Biochemist: The target is a JAB domain-containing protein, and the binder is an 88-residue minibinder.

Target sequence: MVEVELSKKRIVLSDRLLEILERYKQIGKKDNEAGGILLGQVSEDGIFILKASAPCSADQASRTGFVRSKKKAQYIIDYEHVSSGGQTIYLGEWHTHSEPYPCPSQVDLRMITDQYDKNRLNENFVILLIKGTKGIYIGLKSNGKIKGMLINE

Starting binder sequence: MSENERKRKVELKIYNKGYLDVLVAEVTIKDLRKLEEIAARMEKAKDSDLELYDALAYMAETILLDAGGVVVKSEKTDEPNGVELKVL

In silico complex, binder last:
Amino acid sequence: MVEVELSKKRIVLSDRLLEILERYKQIGKKDNEAGGILLGQVSEDGIFILKASAPCSADQASRTGFVRSKKKAQYIIDYEHVSSGGQTIYLGEWHTHSEPYPCPSQVDLRMITDQYDKNRLNENFVILLIKGTKGIYIGLKSNGKIKGMLINE
Amino acid sequence: MSENERKRKVELKIYNKGYLDVLVAEVTIKDLRKLEEIAARMEKAKDSDLELYDALAYMAETILLDAGGVVVKSEKTDEPNGVELKVL
Repeated sequence: MVEVELSKKRIVLSDRLLEILERYKQIGKKDNEAGGILLGQVSEDGIFILKASAPCSADQASRTGFVRSKKKAQYIIDYEHVSSGGQTIYLGEWHTHSEPYPCPSQVDLRMITDQYDKNRLNENFVILLIKGTKGIYIGLKSNGKIKGMLINE
Repeated sequence: MSENERKRKVELKIYNKGYLDVLVAEVTIKDLRKLEEIAARMEKAKDSDLELYDALAYMAETILLDAGGVVVKSEKTDEPNGVELKVL
């Protein structure tokens, strides 16, 4: 697992999450981007990103963009909510970039702002996670602001 | 302990999008019934509703991992989508 601090919040990336990110990392620019949603739990001790959905054939993927299926995401969010008694919730979005040390594009920033505004989240934040070939960008959108950091692998 | 709390050892093979994942866990009878239902739904969806297929695969994997199961094989494959649930 990996632990970081962002905006005075402890954020934990589980081993299962890291395995999924590594499986789908975008090794070359000719490969499509991959992505999905992040799920986990929030407590006074921090934000625990425990699971991620994998990409599927219904996603709209290209070499430079990724739009995950809304239908699949909703099935997964509903399942986690019921099966966990409400403890496991939607935390945000992940996708891959082909560069080693990713940073969000303007498109990425607009997407995460739209998720924060449109989806009436259970928590007052949303996470953007971008998997590069050598590092992970993690961003936290809260209180109308996005703060991010790079995690070297 | 209740009938639903008794455990059985199971193996689940999931073929999805060019990957084979094989998971093994000891699950309760309650969870085994859920897995059987999920596997049946996966077979119905595998060619006609790929979004549902993917979500069901996620659900089945989650049940096994939450029960303390492990991925015993994870590899690329040319096999089409499909699922096999076996009680060991």

How does the starting design sit?

Structural biologist: All the structures and outcomes here are computed predictions, not measurements. The binder's second helix supplies most of the interface. Its L52, A55, M59 and T62 lie along target Y75 and Y79, while its Y58 reaches among target L39, K51, S53, I76 and E80. A binder loop meets target P55 and C56, and two binder strands meet target R23.

Biochemist: Taking that as the baseline, what does E51->Q do in the binder's second helix?

Structural biologist: E51 touches target A58, K71 and K72 and hydrogen-bonds to target S69. Predicted binding is about the same with glutamine, so E51 stays. The amide keeps the S69 bond and adds one to the backbone of K72, suggesting that the charge is dispensable.

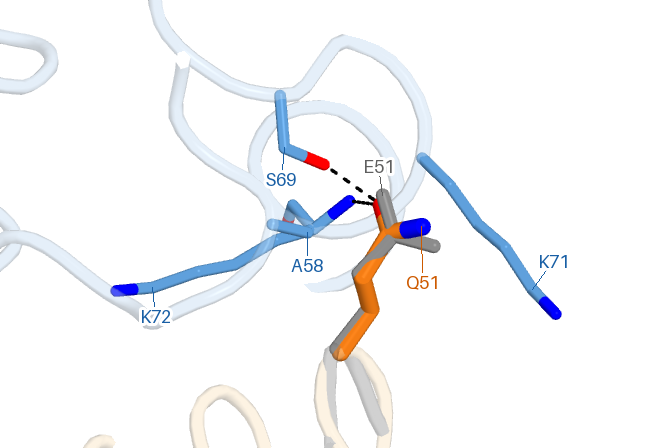
Binder E51->Q is shown with the old side chain in gray, the new one in orange, and target A58, S69, K71 and K72 in blue. In every panel, a dashed line is a polar contact in that particular model; the text follows the consensus of the predictions, so the two can differ.

Biochemist: And next door, L50->F?

Structural biologist: L50 only grazes target S57. This variant has stronger predicted binding and becomes the baseline. The phenylalanine rests against S57, probably because its broad ring covers loop surface that leucine hardly reaches.

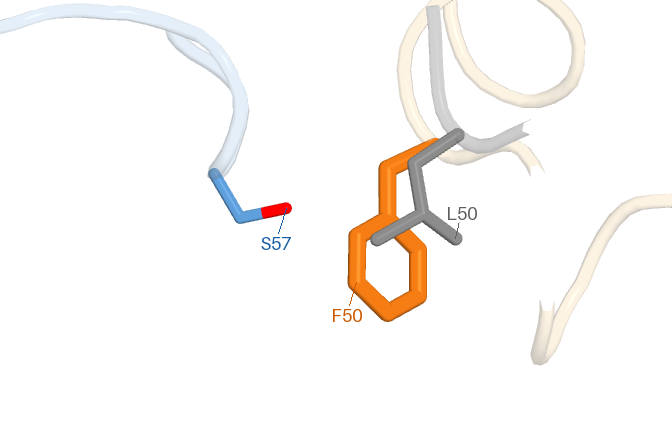
Binder L50->F is shown beside target S57.

Biochemist: What about L52->V, in the same helix?

Structural biologist: L52 lies against target Y75. Predicted binding weakens, so leucine is kept. Valine still meets Y75, but its shorter side chain may cover the ring less well.

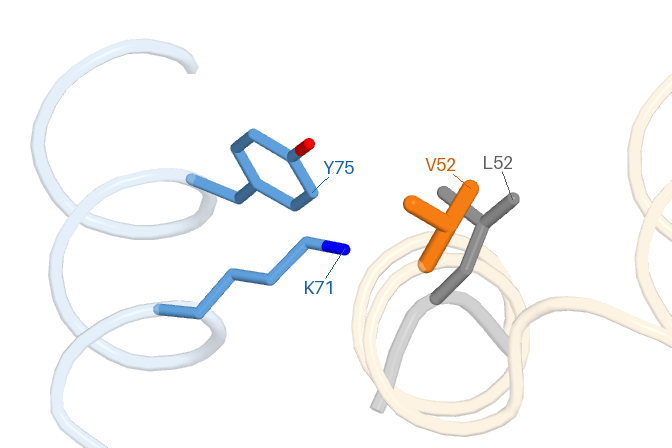
Binder L52->V is shown with target K71 and Y75.

Biochemist: And L52->K?

Structural biologist: That replaces the same leucine on target Y75, and predicted binding is again weaker than the baseline's. Lysine hardly reaches the ring. Together, the two variants suggest a need for a hydrophobic side chain of sufficient size.

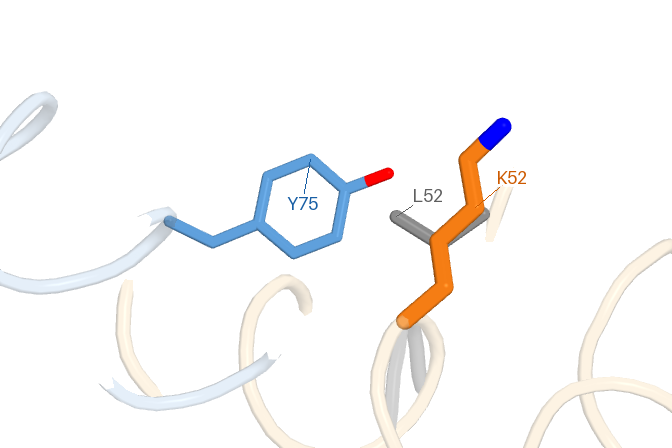
Binder L52->K is shown beside target Y75.

Biochemist: Further along the helix, how does T62->I fare?

Structural biologist: T62 rests on target Y79. The substitution weakens predicted binding and is dropped. Isoleucine contacts target K51 instead, while binder Y19 loses a hydrogen bond to the target R23 backbone and binder Y58 loses touch with target L39. The extra bulk may shift how the binder sits.

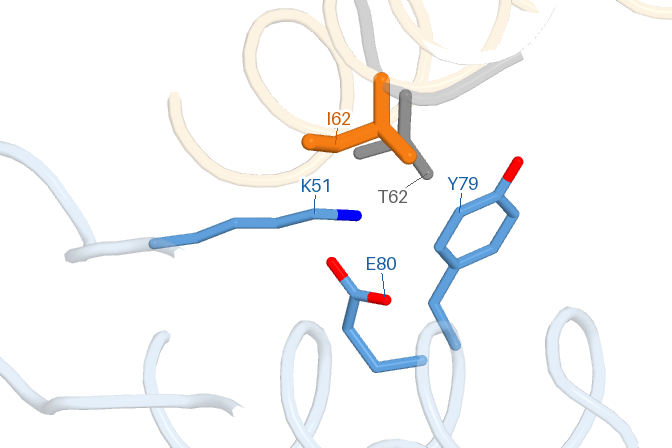
Binder T62->I is shown with target K51, Y79 and E80.

Biochemist: What happens with Y19->R, on the binder's second strand?

Structural biologist: Y19 leans on target R23 and hydrogen-bonds to its backbone. Predicted binding is stronger, and R19 joins the baseline. Arginine keeps both interactions and also reaches target Y24. Binder K17 and D54 gain contacts with the target's C56 and S57 stretch, although D54 loses a salt bridge to target K72 and binder S74 loses its bond to R23. The benefit may come from this wider resettling as well as from Y24.

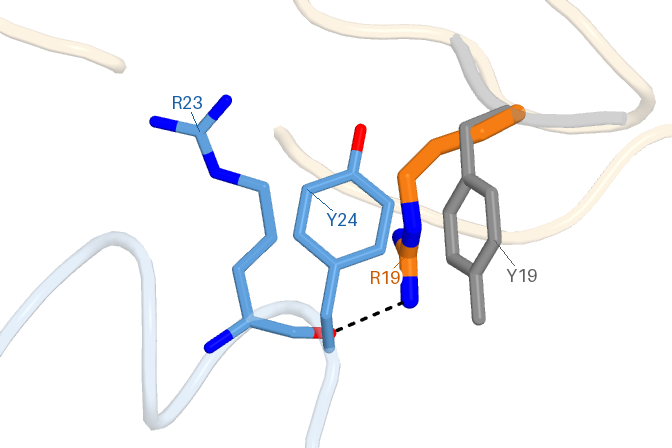
Binder Y19->R is shown with target R23 and Y24, with the old binder overlaid on the new pose.

Biochemist: And N4->K, in a loop near the binder's amino terminus?

Structural biologist: N4 has no consistent contact with the target. Predicted binding is essentially unchanged, and the baseline stands. Lysine finds no lasting partner either. Binder E51 loses its packing against target S69, apparently at little cost.

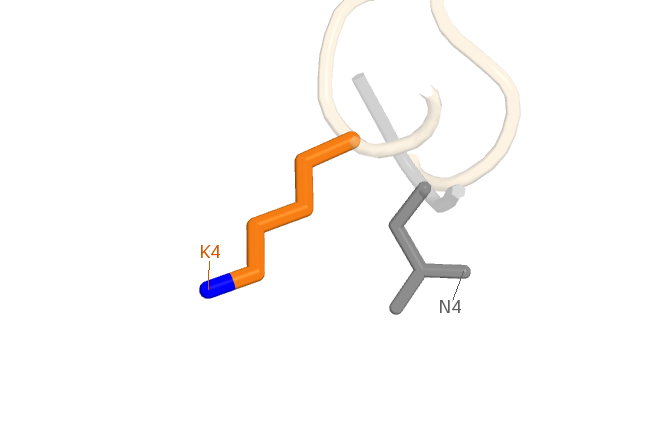
Binder N4->K is shown with the old binder overlaid on the new pose and no target residue near enough to draw.

Biochemist: Back on the second helix, what does D66->E do?

Structural biologist: In this baseline, D66 forms salt bridges with target R16 and K51. Glutamate gives weaker predicted binding, so aspartate remains. Only the K51 bridge survives, and binder D54 loses its hydrogen bond to the target S57 backbone. The extra methylene probably puts the charge in a poorer place for R16.

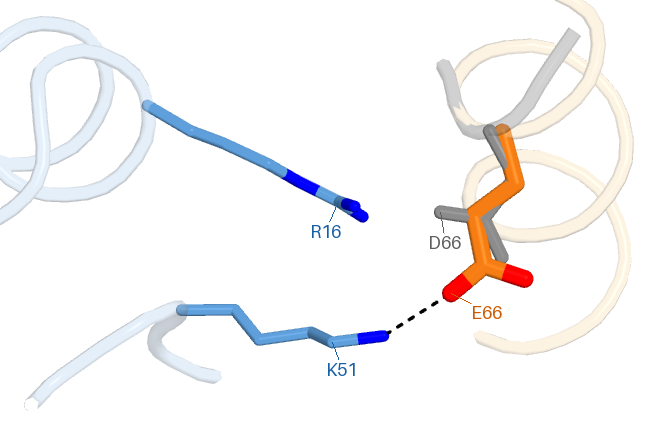
Binder D66->E is shown with target R16 and K51.

Biochemist: How about R19->K?

Structural biologist: Binder R19 touches target R23 and Y24 and bonds to the R23 backbone. There is little change in predicted binding, and R19 is retained. Lysine makes the same contacts, so either long, positive side chain seems to serve.

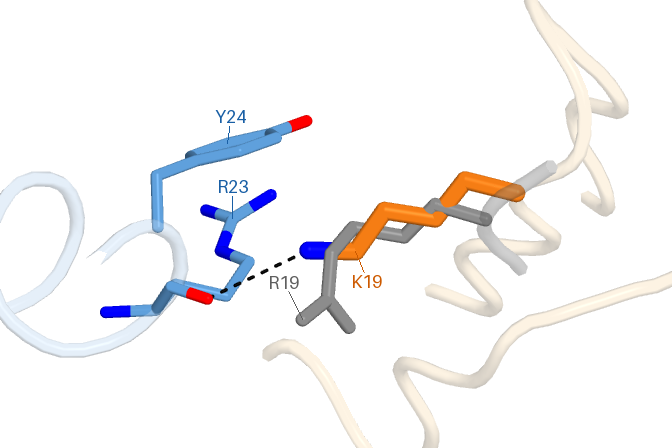
Binder R19->K is shown with target R23 and Y24.

Biochemist: And K17->N, in the nearby binder loop?

Structural biologist: K17 lies against target C56 and S57 and hydrogen-bonds to the C56 backbone. Predicted binding strengthens, making this variant the baseline. Asparagine still touches C56 but bonds to the backbone of target P55, while binder D54 loses its bond to S57. A short amide may be cheaper to hold in place than a flexible lysine, though the contacts alone don't explain the gain.

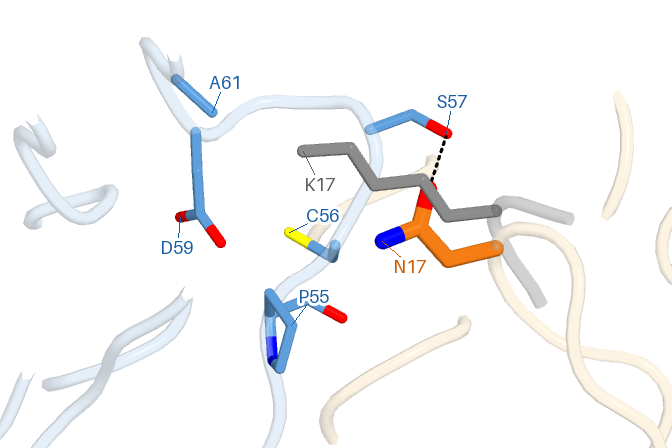
Binder K17->N is shown with target P55, C56, S57, D59 and A61.

Biochemist: With N17 in place, what does D66->E do?

Structural biologist: Binder D66 now bridges only to target R16. Once more predicted binding is weaker, and D66 stays. Glutamate pairs with target K51 instead, and binder Y58 gains contact with target Y79. Both glutamate variants give up R16, which suggests it is the more valuable partner.

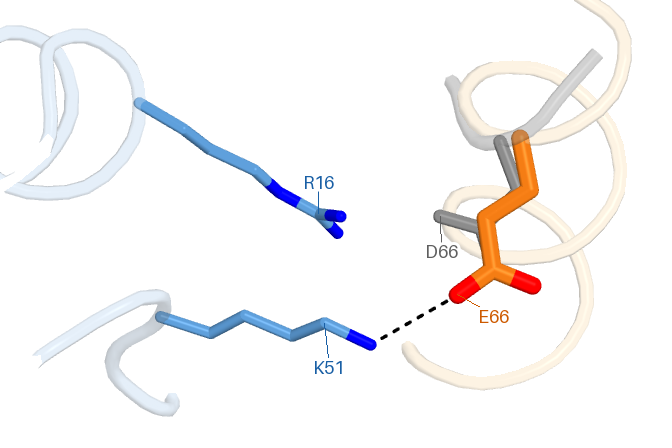
Binder D66->E is shown near target R16 and K51.

Biochemist: What about E51->D?

Structural biologist: Binder E51 contacts target A58, S69, K71 and K72, with a hydrogen bond to S69. Predicted binding holds roughly level, leaving the baseline as it is. Aspartate loses A58 but keeps the S69 bond and both lysine contacts. Every side chain tried here makes that bond, which may explain the tolerance.

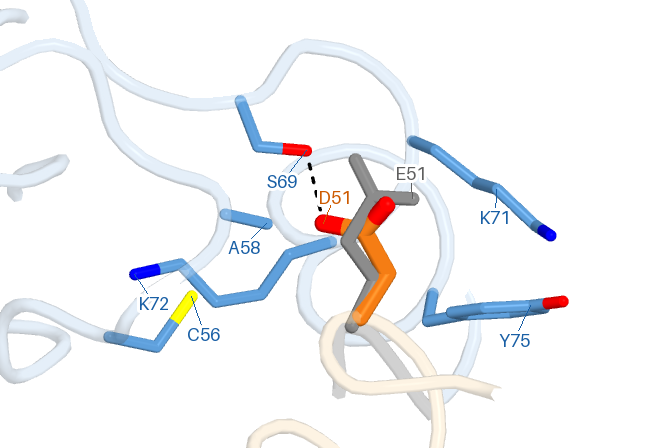
Binder E51->D is shown with target C56, A58, S69, K71, K72 and Y75.

Biochemist: In the middle of that helix, how does Y58->R fare?

Structural biologist: Y58 sits among target L39, S53, I76 and E80 and hydrogen-bonds to E80. Predicted binding is far weaker, so tyrosine stays. The variant cannot be placed reliably on the target, leaving no new contacts to interpret. A flexible, charged chain is plausibly a poor substitute for a ring beside L39 and I76.

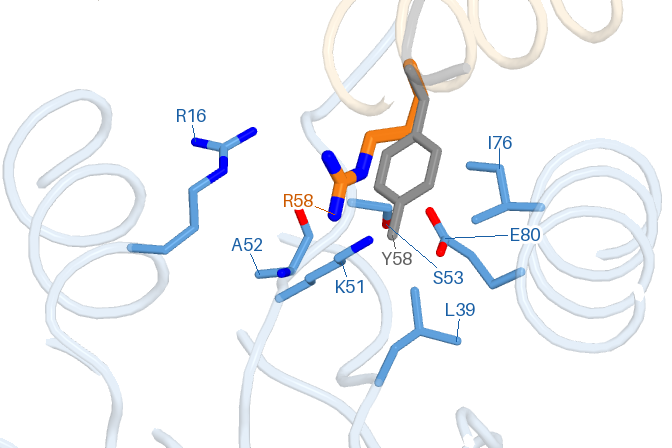
Binder Y58->R is shown with target R16, L39, K51, A52, S53, I76 and E80.

Biochemist: And Y58->F?

Structural biologist: This keeps the ring and removes the hydroxyl that bonds to target E80. Here too predicted binding is far weaker, and the substitution is set aside. Phenylalanine touches all the same neighbours, plus target K51, but cannot make the hydrogen bond. That points to the hydroxyl as a key part of the fit.

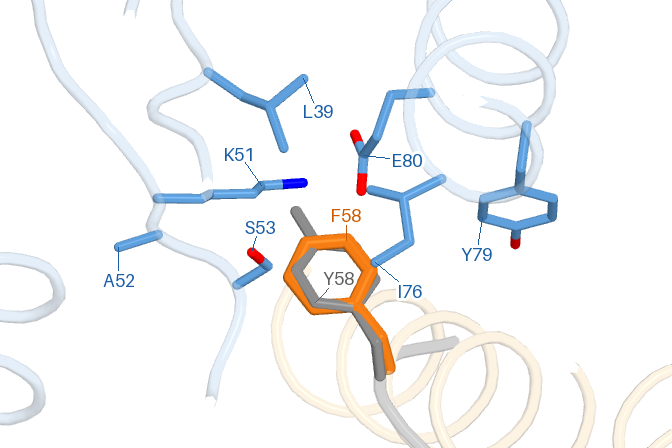
Binder Y58->F is shown with target L39, K51, A52, S53, I76, Y79 and E80.

Biochemist: What does F50->N do?

Structural biologist: Binder F50 rests against target S57. The variant is about even with the baseline in predicted binding, so F50 carries on. Asparagine hydrogen-bonds to S57. It seems that either packing or a polar bond can engage this serine, which the original leucine only brushes.

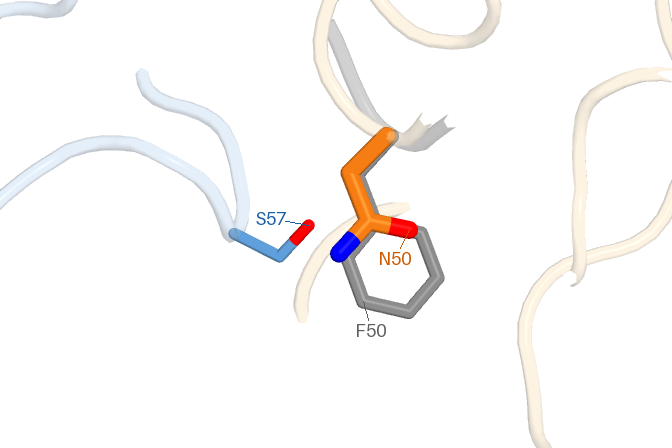
Binder F50->N is shown beside target S57.

Biochemist: And D54->G, one helical turn along?

Structural biologist: D54 presses against target C56 and K72, and in this baseline forms a salt bridge with K72. Predicted binding is far stronger, and glycine enters the baseline. It scarcely touches either residue. Elsewhere, binder N16 gains a hydrogen bond to the target P55 backbone, and binder F50 reaches target A58. Binder D49 loses its bridge to target K71, and binder R19 its packing on target R23. Glycine usually destabilizes a helix, so my inference is that removing the side chain relieves crowding and lets the neighbours settle against the target loop.

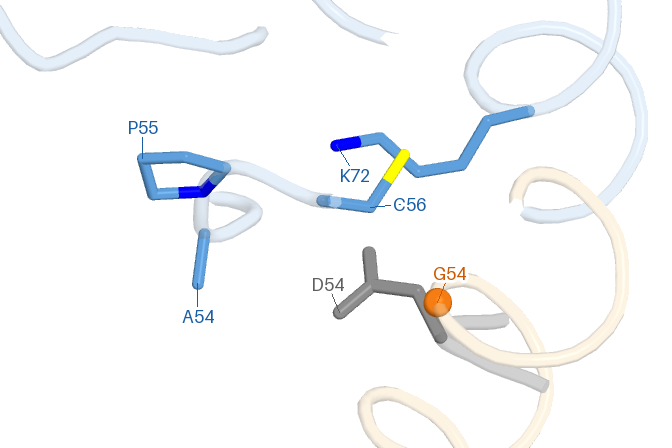
Binder D54->G is shown with target A54, P55, C56 and K72.

Biochemist: Which design comes out best overall?

Structural biologist: The one combining K17->N, Y19->R, L50->F and D54->G. Its predicted binding is far stronger than the starting design's, and its interface is modelled with confidence.

Final binder sequence: MSENERKRKVELKIYNNGRLDVLVAEVTIKDLRKLEEIAARMEKAKDSDFELYGALAYMAETILLDAGGVVVKSEKTDEPNGVELKVL

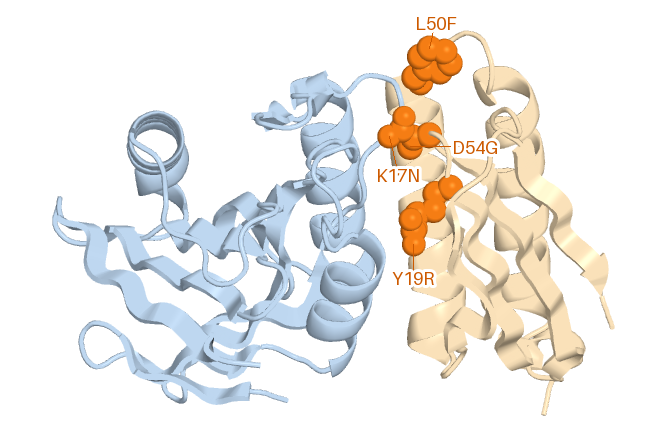
The whole final complex is shown with the target in pale blue, the binder in pale orange, and side chains that differ from the start as orange spheres.

Biochemist: So what does this target want from a binder?

Structural biologist: The predictions favor a helix anchored by tyrosine at binder position 58, with its ring against target L39 and I76 and its hydroxyl bonded to target E80. Along that helix, they favor leucine at 52 on target Y75, threonine at 62 on target Y79, and aspartate at 66 paired with target R16.

Facing the target loop from P55 to A58, they favor glycine at binder position 54, asparagine at 17, and phenylalanine or asparagine at 50. Binder position 19 suits arginine or lysine, reaching target Y24 and the R23 backbone, while position 51 accepts glutamate, glutamine or aspartate.

Above all, the predictions argue against replacing binder Y58, even with phenylalanine. They also disfavor aspartate at 54 despite its salt bridge, valine or lysine at 52, isoleucine at 62 and glutamate at 66.